Designing a minibinder for ATG12

The target is the ubiquitin-like protein ATG12 from Diptera: MADAEENQASLSTTNATDKDAAKICVLLNATGNVPIIKKRTWTVDPNKTVSWIQKFIHKYLKLDATEQIFLYVNQTFAPAPDQIIKNLYDCHGTNGKLVLYYCKNQAWG

The starting binder is: GNIEKFIVYITTNEDVEIDLEYDEDDNLITVFIEDENGDLEIVTFYLSKKKRTKKKKKVKLGGREIVVDIDIKLVN

This is the structural model for those sequences.
């Protein structure tokens, strides 16, 4: 057993109910000409920023360093990159989810 | 039975922040690796039905190579 104590994380359950109070459920919808993330629903630490989610999507889709992800609430409102996910959830969340739209470029719908 | 719970132990050769996300529909585990500068890397893998699974992944984070050792134990 290799146990080098540098970093440790645990996930004690296989369903989302155990992470209820500390995490926010984010639904990521592709719009425009962008690869689709098959797993659309993600549980995210409420203190993460919009910028963090943009970086996550960029890395998950393995986009080239010259490409940029644009993120929208309701496809009309672009939250500030430093905005905290909890604030967005409190203002725009519905049915326990914060719905965000992502794209690589501004495209008319 | 079934896979109701599992424990993931992650060890790295560098001091980085680790977070996990599990997709129960696809049995897909996503590991988020973030350094102090906010650089982010992601490693994904499928959860097997073995009682114990060990994986070693290498990722580049902020121009450095991070060795990530992943040890998964199923809890029935």

All structures and binding effects described here are computed predictions, not laboratory measurements.

Problem: The first round tries K5Y in the binder's first strand. The starting design has no reliable pose, so Lys5 has no contacts to report. Describe how the K5Y variant binds the target compared with the start.

Solution: It is predicted to bind more weakly, and the start remains the running best. The variant also lacks a reliable pose, so no contact explains the decline.

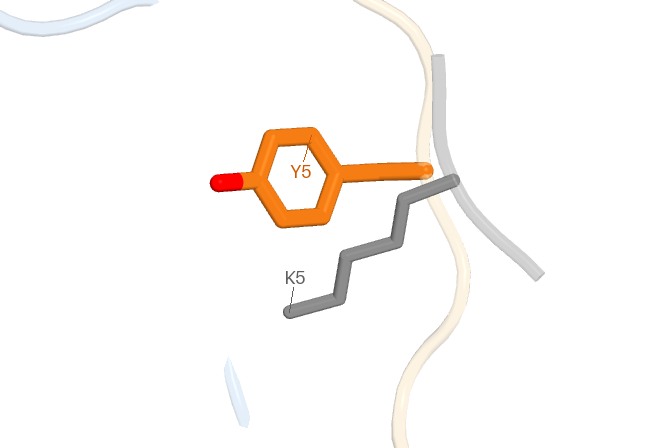
K5Y, with the old binder laid onto the new pose, the old side chain gray and the new one orange; target residues, blue in close-ups, are too distant to draw here. Throughout, dashed lines are the polar contacts of just the one model drawn; a bond that most other predictions lack is treated as absent in the text.

Problem: I42M replaces binder Ile42 in the fourth strand, whose partners are likewise unknown. Is this variant going to bind the target worse?

Solution: Yes, worse, by prediction, so Ile42 stays. Methionine is more flexible and less strand-favoring than isoleucine, but with the pose still uncertain, that is only a possible reason.

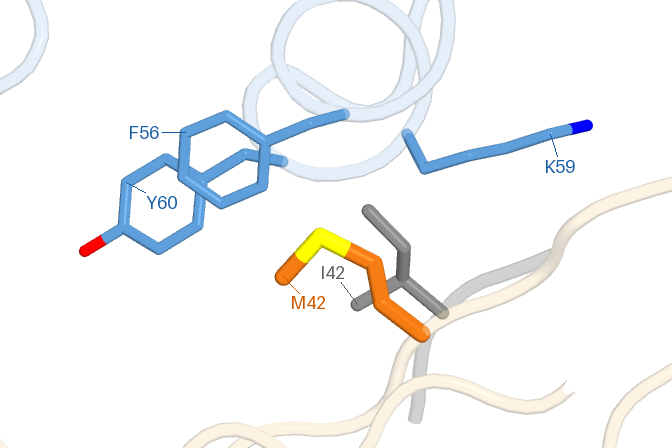
I42M with target Phe56, Lys59 and Tyr60.

Problem: K5G and F6S shrink two first-strand side chains, while D15S removes a loop charge. None of the old residues has assignable contacts. Rate the combination as positive, negative, or null for affinity.

Solution: Positive, most likely: predicted binding improves, and all three carry forward. The binder now adopts a credible pose, although none of the new residues consistently touches the target. The benefit may be indirect and cannot be assigned to one substitution.

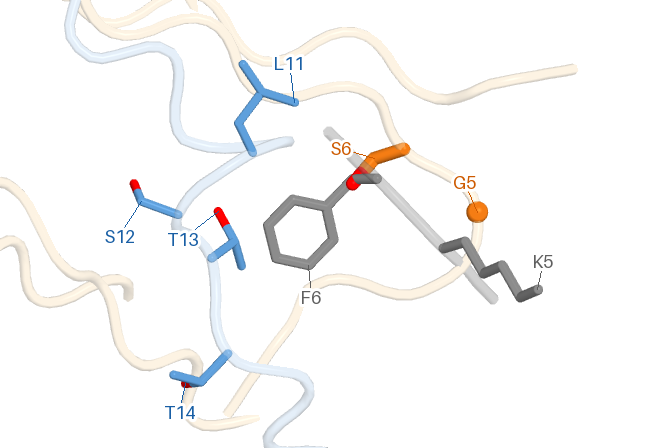
F6S and K5G with target Leu11, Ser12, Thr13 and Thr14.

Problem: Binder Ser6 has no lasting contact, while Thr30, in the third strand, rests against target Trp42 and Tyr60. Relative to the running best, would S6Y with T30I be expected to raise or lower binding?

Solution: Raise it, according to the prediction, and both are kept. Ile30 meets the same aromatic pair, which plausibly suits it better than polar threonine, while Tyr6 finds no regular partner. The pose also moves: the backbone of binder Tyr22 gains a hydrogen bond to target Lys39, and binder Glu4 and Thr44 leave target Thr17 and Tyr60, respectively. Neither substitution can take sole credit.

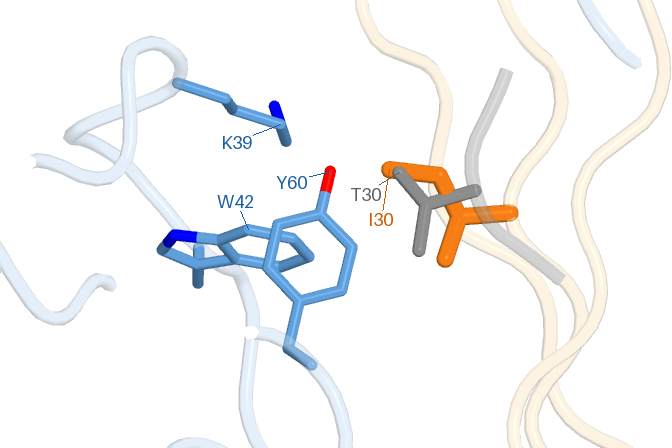
T30I with target Lys39, Trp42 and Tyr60.

Problem: L40Y replaces binder Leu40, a fourth-strand residue lying against Trp52 and Phe56 on the target's helix. Describe how this variant binds compared with the running best.

Solution: It is predicted to bind far more weakly, so Leu40 stays. Tyr40 touches target Trp52, Lys55, Phe56 and Lys59 and hydrogen bonds to the helix backbone. However, the binder shifts, losing hydrogen bonds from its Glu34 to target Trp52 and from its Gly38 backbone to target Lys55. The larger ring probably makes its contacts at the expense of the surrounding fit.

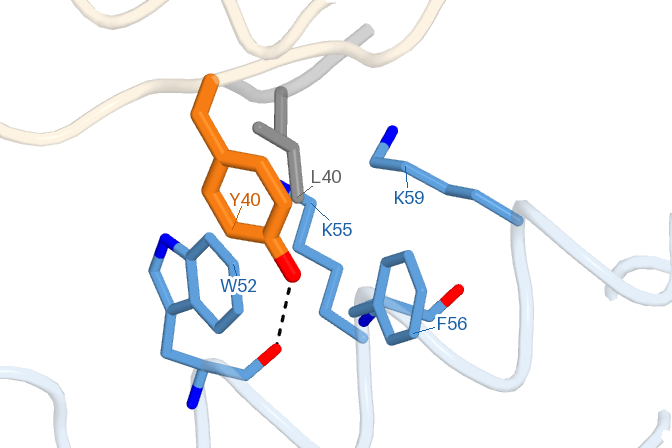
L40Y with target Trp52, Lys55, Phe56 and Lys59.

Problem: D26T changes binder Asp26, a loop residue forming a salt bridge with target Lys38. Is this variant going to bind worse?

Solution: Yes, the modelled binding is worse, and Asp26 is retained. Thr26 makes no persistent contact, and losing the charge pair is the likely cost.

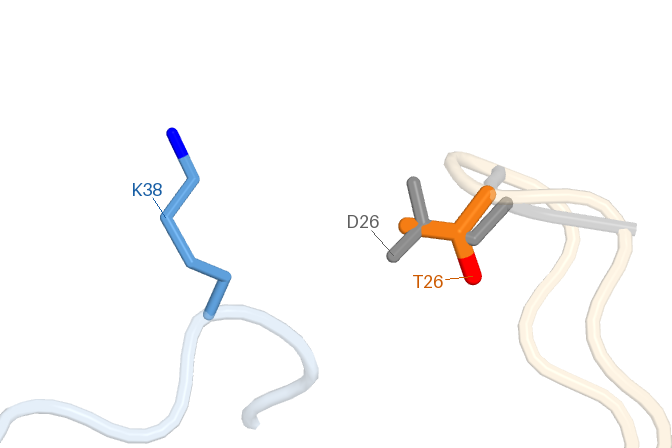
D26T with target Lys38.

Problem: Binder Ile7, in the first strand, has no consistent target partner. Rate I7M as positive, negative, or null for affinity.

Solution: Null, most likely: computed binding is about the same, and Ile7 stays. Met7 grazes target Ser12 and Thr13. In a shifted pose, binder Thr12 hydrogen bonds to the backbone of target Asn7, while binder Ile18 and Glu21 meet target Ala9 and Thr43. These additions bring no evident net benefit.

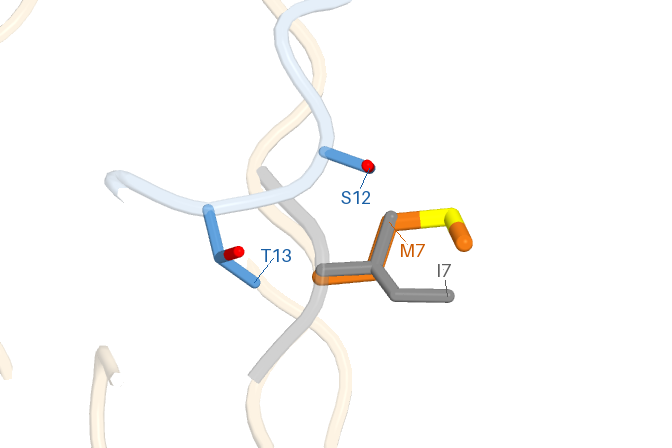
I7M with target Ser12 and Thr13, the old binder laid onto the new pose.

Problem: Binder Glu4 sits in a loop, currently without a stable target contact. Relative to the running best, would E4K be expected to raise or lower binding?

Solution: Lower it, and sharply, in the prediction, so Glu4 stays. The variant has no dependable pose. Reversing the charge might be unfavorable near a lysine-rich site, but direct contacts do not explain the loss.

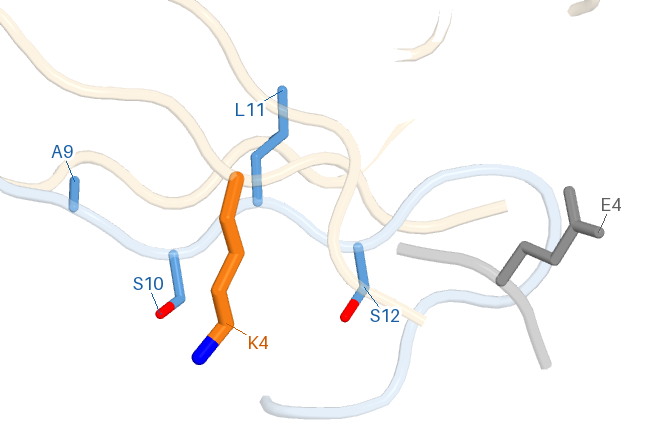
E4K laid onto the earlier design's pose, with target Ala9, Ser10, Leu11 and Ser12.

Problem: This round combines Y22W, F32Y and E41D in the second, third and fourth strands. Binder Tyr22 hydrogen bonds through its backbone to target Lys39; Phe32 contacts target Trp42, Trp52 and Phe56; and Glu41 lies against target Lys59, forming a salt bridge. Describe how the variant binds compared with the running best.

Solution: It is predicted to bind far more weakly, and all three are dropped. No trustworthy pose remains. Extra bulk at position 22, a hydroxyl in the aromatic patch or a shorter acid could each contribute, but their effects cannot be separated.

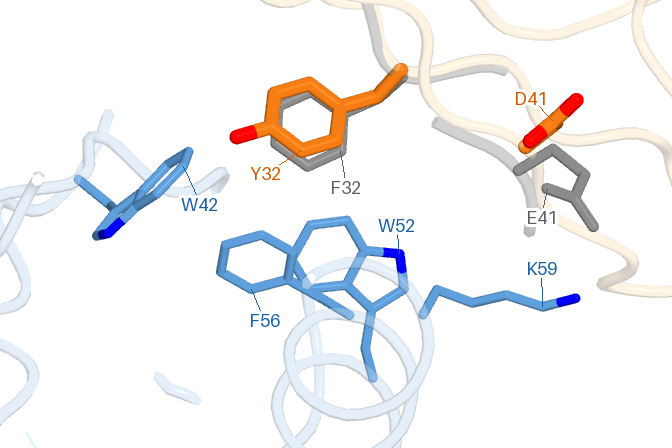
F32Y and E41D laid onto the earlier design's pose, with target Trp42, Trp52, Phe56 and Lys59.

Problem: E4L, I10V and Y22L come together. Binder Glu4 and first-strand Ile10 lack regular contacts, while Tyr22 has its backbone bond to target Lys39. Is this variant going to bind worse?

Solution: Yes, far worse by prediction, and none is kept. The binder again cannot be placed reliably. Positions 4 and 22 both featured in earlier large losses, which makes them suspects without clearing I10V.

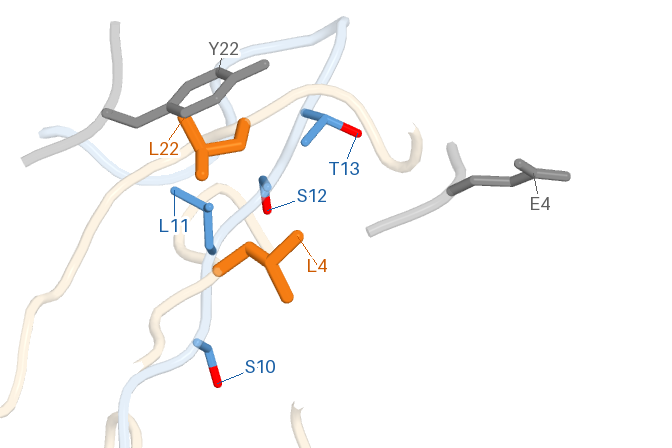
Y22L and E4L laid onto the earlier design's pose, with target Ser10, Leu11, Ser12 and Thr13.

Problem: Binder Tyr9, in the first strand, makes no sustained contact. Rate Y9T as positive, negative, or null for affinity.

Solution: Positive, the prediction says, and Y9T joins the running best. Thr9 only brushes target Gln8, which hardly explains the gain. Threonine favors strands, so it may help this segment lie beside the target's N-terminal stretch.

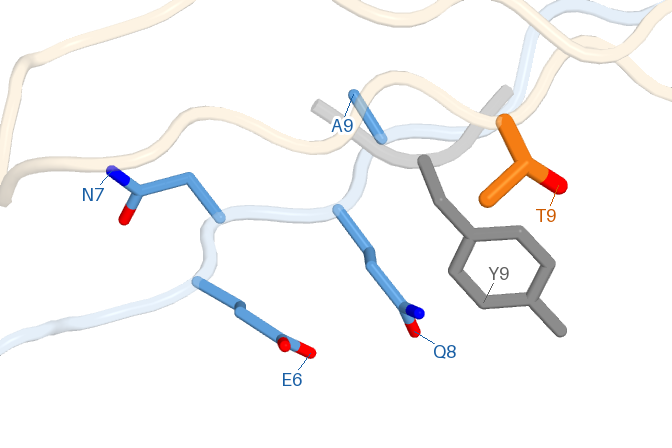
Y9T with target Glu6, Asn7, Gln8 and Ala9.

Problem: Binder Tyr6, in the same strand, now lightly touches target Leu11 and Thr13. Relative to the running best, would Y6I be expected to raise or lower binding?

Solution: Lower it, by a large predicted margin, so Tyr6 stays. The pose becomes uncertain, which such faint contacts do not explain. Serine here allowed a pose earlier, so isoleucine's branched shape may matter more than the missing ring.

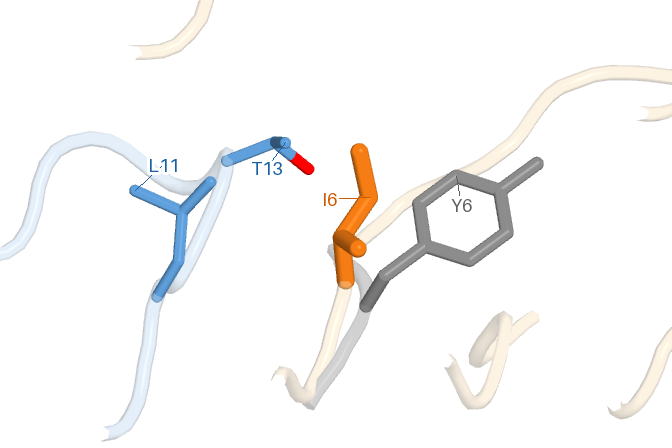
Y6I laid onto the earlier design's pose, with target Leu11 and Thr13.

Problem: E21N alters binder Glu21 in the second strand. It lies against target Lys39 and Trp42, with a salt bridge to that lysine and a hydrogen bond to target Thr43. Describe how the variant binds compared with the running best.

Solution: It is predicted to bind more tightly and becomes the running best. Asn21 gives up the salt bridge but keeps the other contacts and adds a hydrogen bond to the backbone of target Thr43. A short amide, able to donate as well as accept hydrogen bonds, probably suits this target strand better.

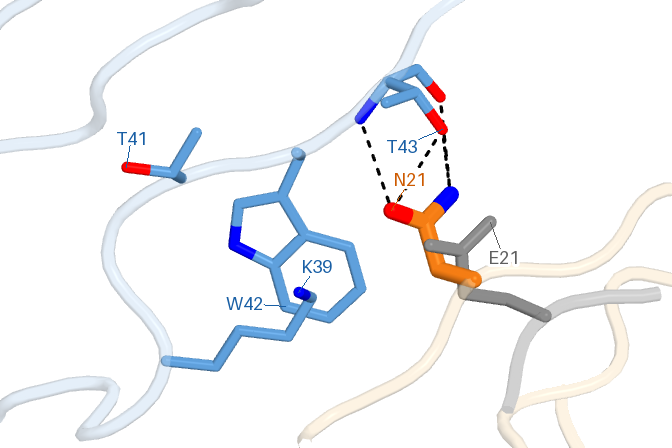
E21N with target Lys39, Thr41, Trp42 and Thr43.

Problem: V16A trims binder Val16, a loop residue that just reaches target Ala9. Is this variant going to bind worse?

Solution: No, about equally in the computation, and Val16 stays. Ala16 loses the faint contact, and a shift brings binder Asp19 near the similarly charged target Asp45. The valine's contact seems to matter little.

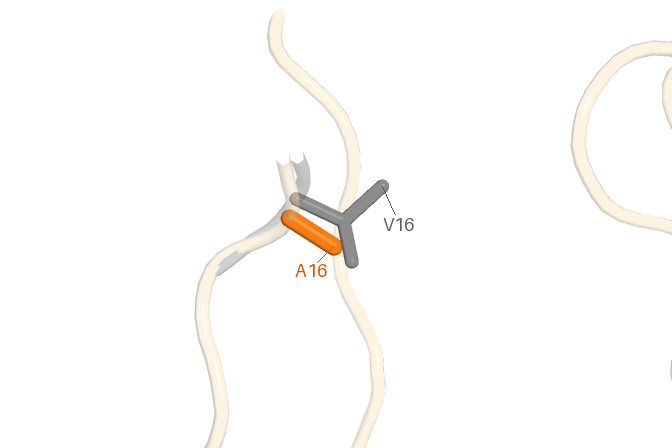
V16A, with no target residue close enough to draw.

Problem: Binder Phe32, in the third strand, sits against target Trp42, Trp52 and Phe56. Rate F32I as positive, negative, or null for affinity.

Solution: Positive, most likely, and the predicted gain carries it forward. Ile32 keeps target Trp52 and Phe56 but no longer reaches Trp42. Binder Glu34 gains a salt bridge to target Lys55, and binder Asp19 switches its bridge from target Lys23 to Lys48, though it approaches target Asp45. The smaller hydrophobic side chain may let the sheet settle more favorably.

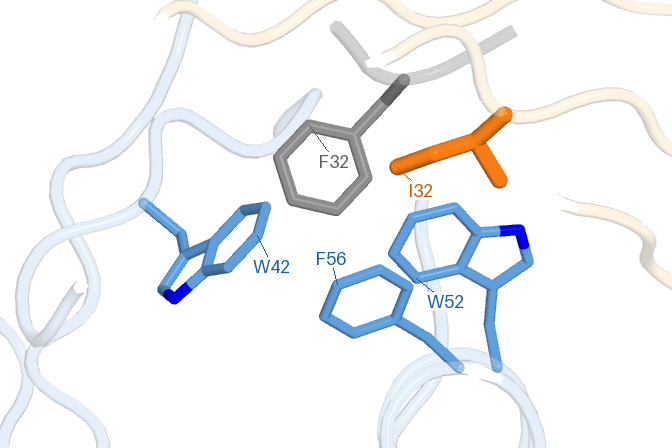
F32I with target Trp42, Trp52 and Phe56.

Problem: Binder Ile18, in the second strand, touches target Asn7; Ile30 meets target Trp42 and Tyr60; and Leu40 contacts target Trp52, Lys55 and Phe56. Relative to the running best, would I18M, I30V and L40H together be expected to raise or lower binding?

Solution: Lower it greatly, by prediction, so all are discarded. Each position keeps its partners, and His40 adds a backbone hydrogen bond to target Lys59. Yet the pose moves, and binder Glu17 and Asp19 lose their bridges to target Lys48. Asp19 returns to target Lys23 and Glu17 leaves target Asp45, apparently without compensating. A polar ring at position 40 recalls L40Y, but histidine's effect is not isolated.

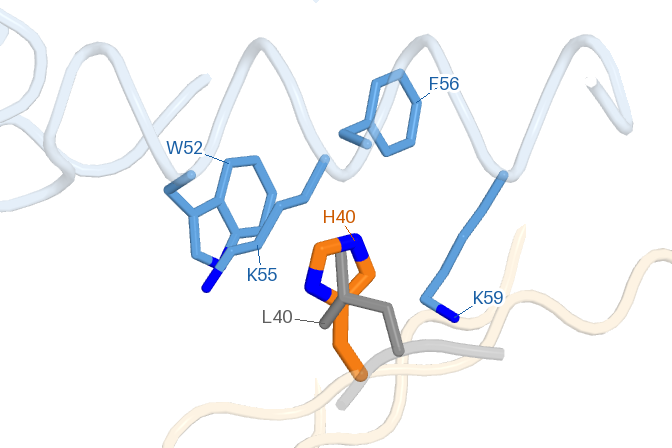
L40H with target Trp52, Lys55, Phe56 and Lys59.

The overall best design carries K5G, F6Y, Y9T, D15S, E21N, T30I and F32I. It has a confidently modelled interface and is predicted to bind far better than the start.

Its sequence is: GNIEGYIVTITTNESVEIDLNYDEDDNLIIVIIEDENGDLEIVTFYLSKKKRTKKKKKVKLGGREIVVDIDIKLVN

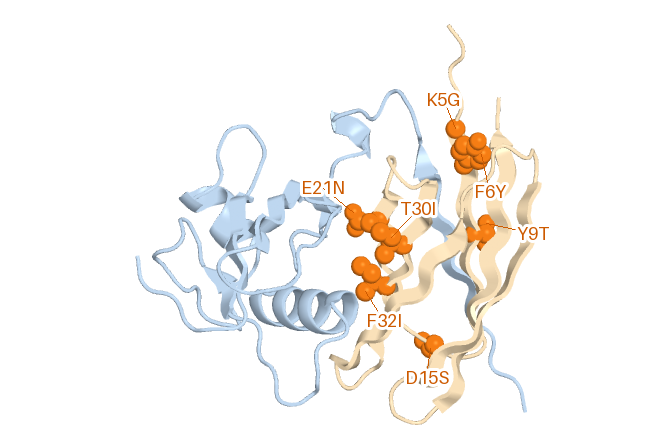
The final complex, with the target pale blue, the binder pale orange and side chains that differ from the start as orange spheres.

The predictions favor branched hydrophobic side chains against the target's aromatic patch of Trp42, Trp52, Phe56 and Tyr60, supplied by binder Ile30, Ile32, Leu40 and Ile42. Around them, acids meet lysines: binder Glu17 and Asp19 pair with target Lys48, Asp26 with target Lys38, Glu34 with target Lys55, and Glu41 with target Lys59. At binder position 21, however, a neutral amide that bonds to the backbone of target Thr43 is preferred.

The favored design also pairs its first strand with the target's N-terminal strand, through backbone hydrogen bonds from binder Tyr6, Val8, Ile10 and Thr12 to target Leu11, Ala9, Asn7 and Glu5. Threonine suits binder position 9 better than tyrosine. In the binder, the predictions argue against tyrosine at 40, isoleucine at 6, lysine at 4 and losing the acid at 26, and against gaining contacts at one position while disturbing those around it.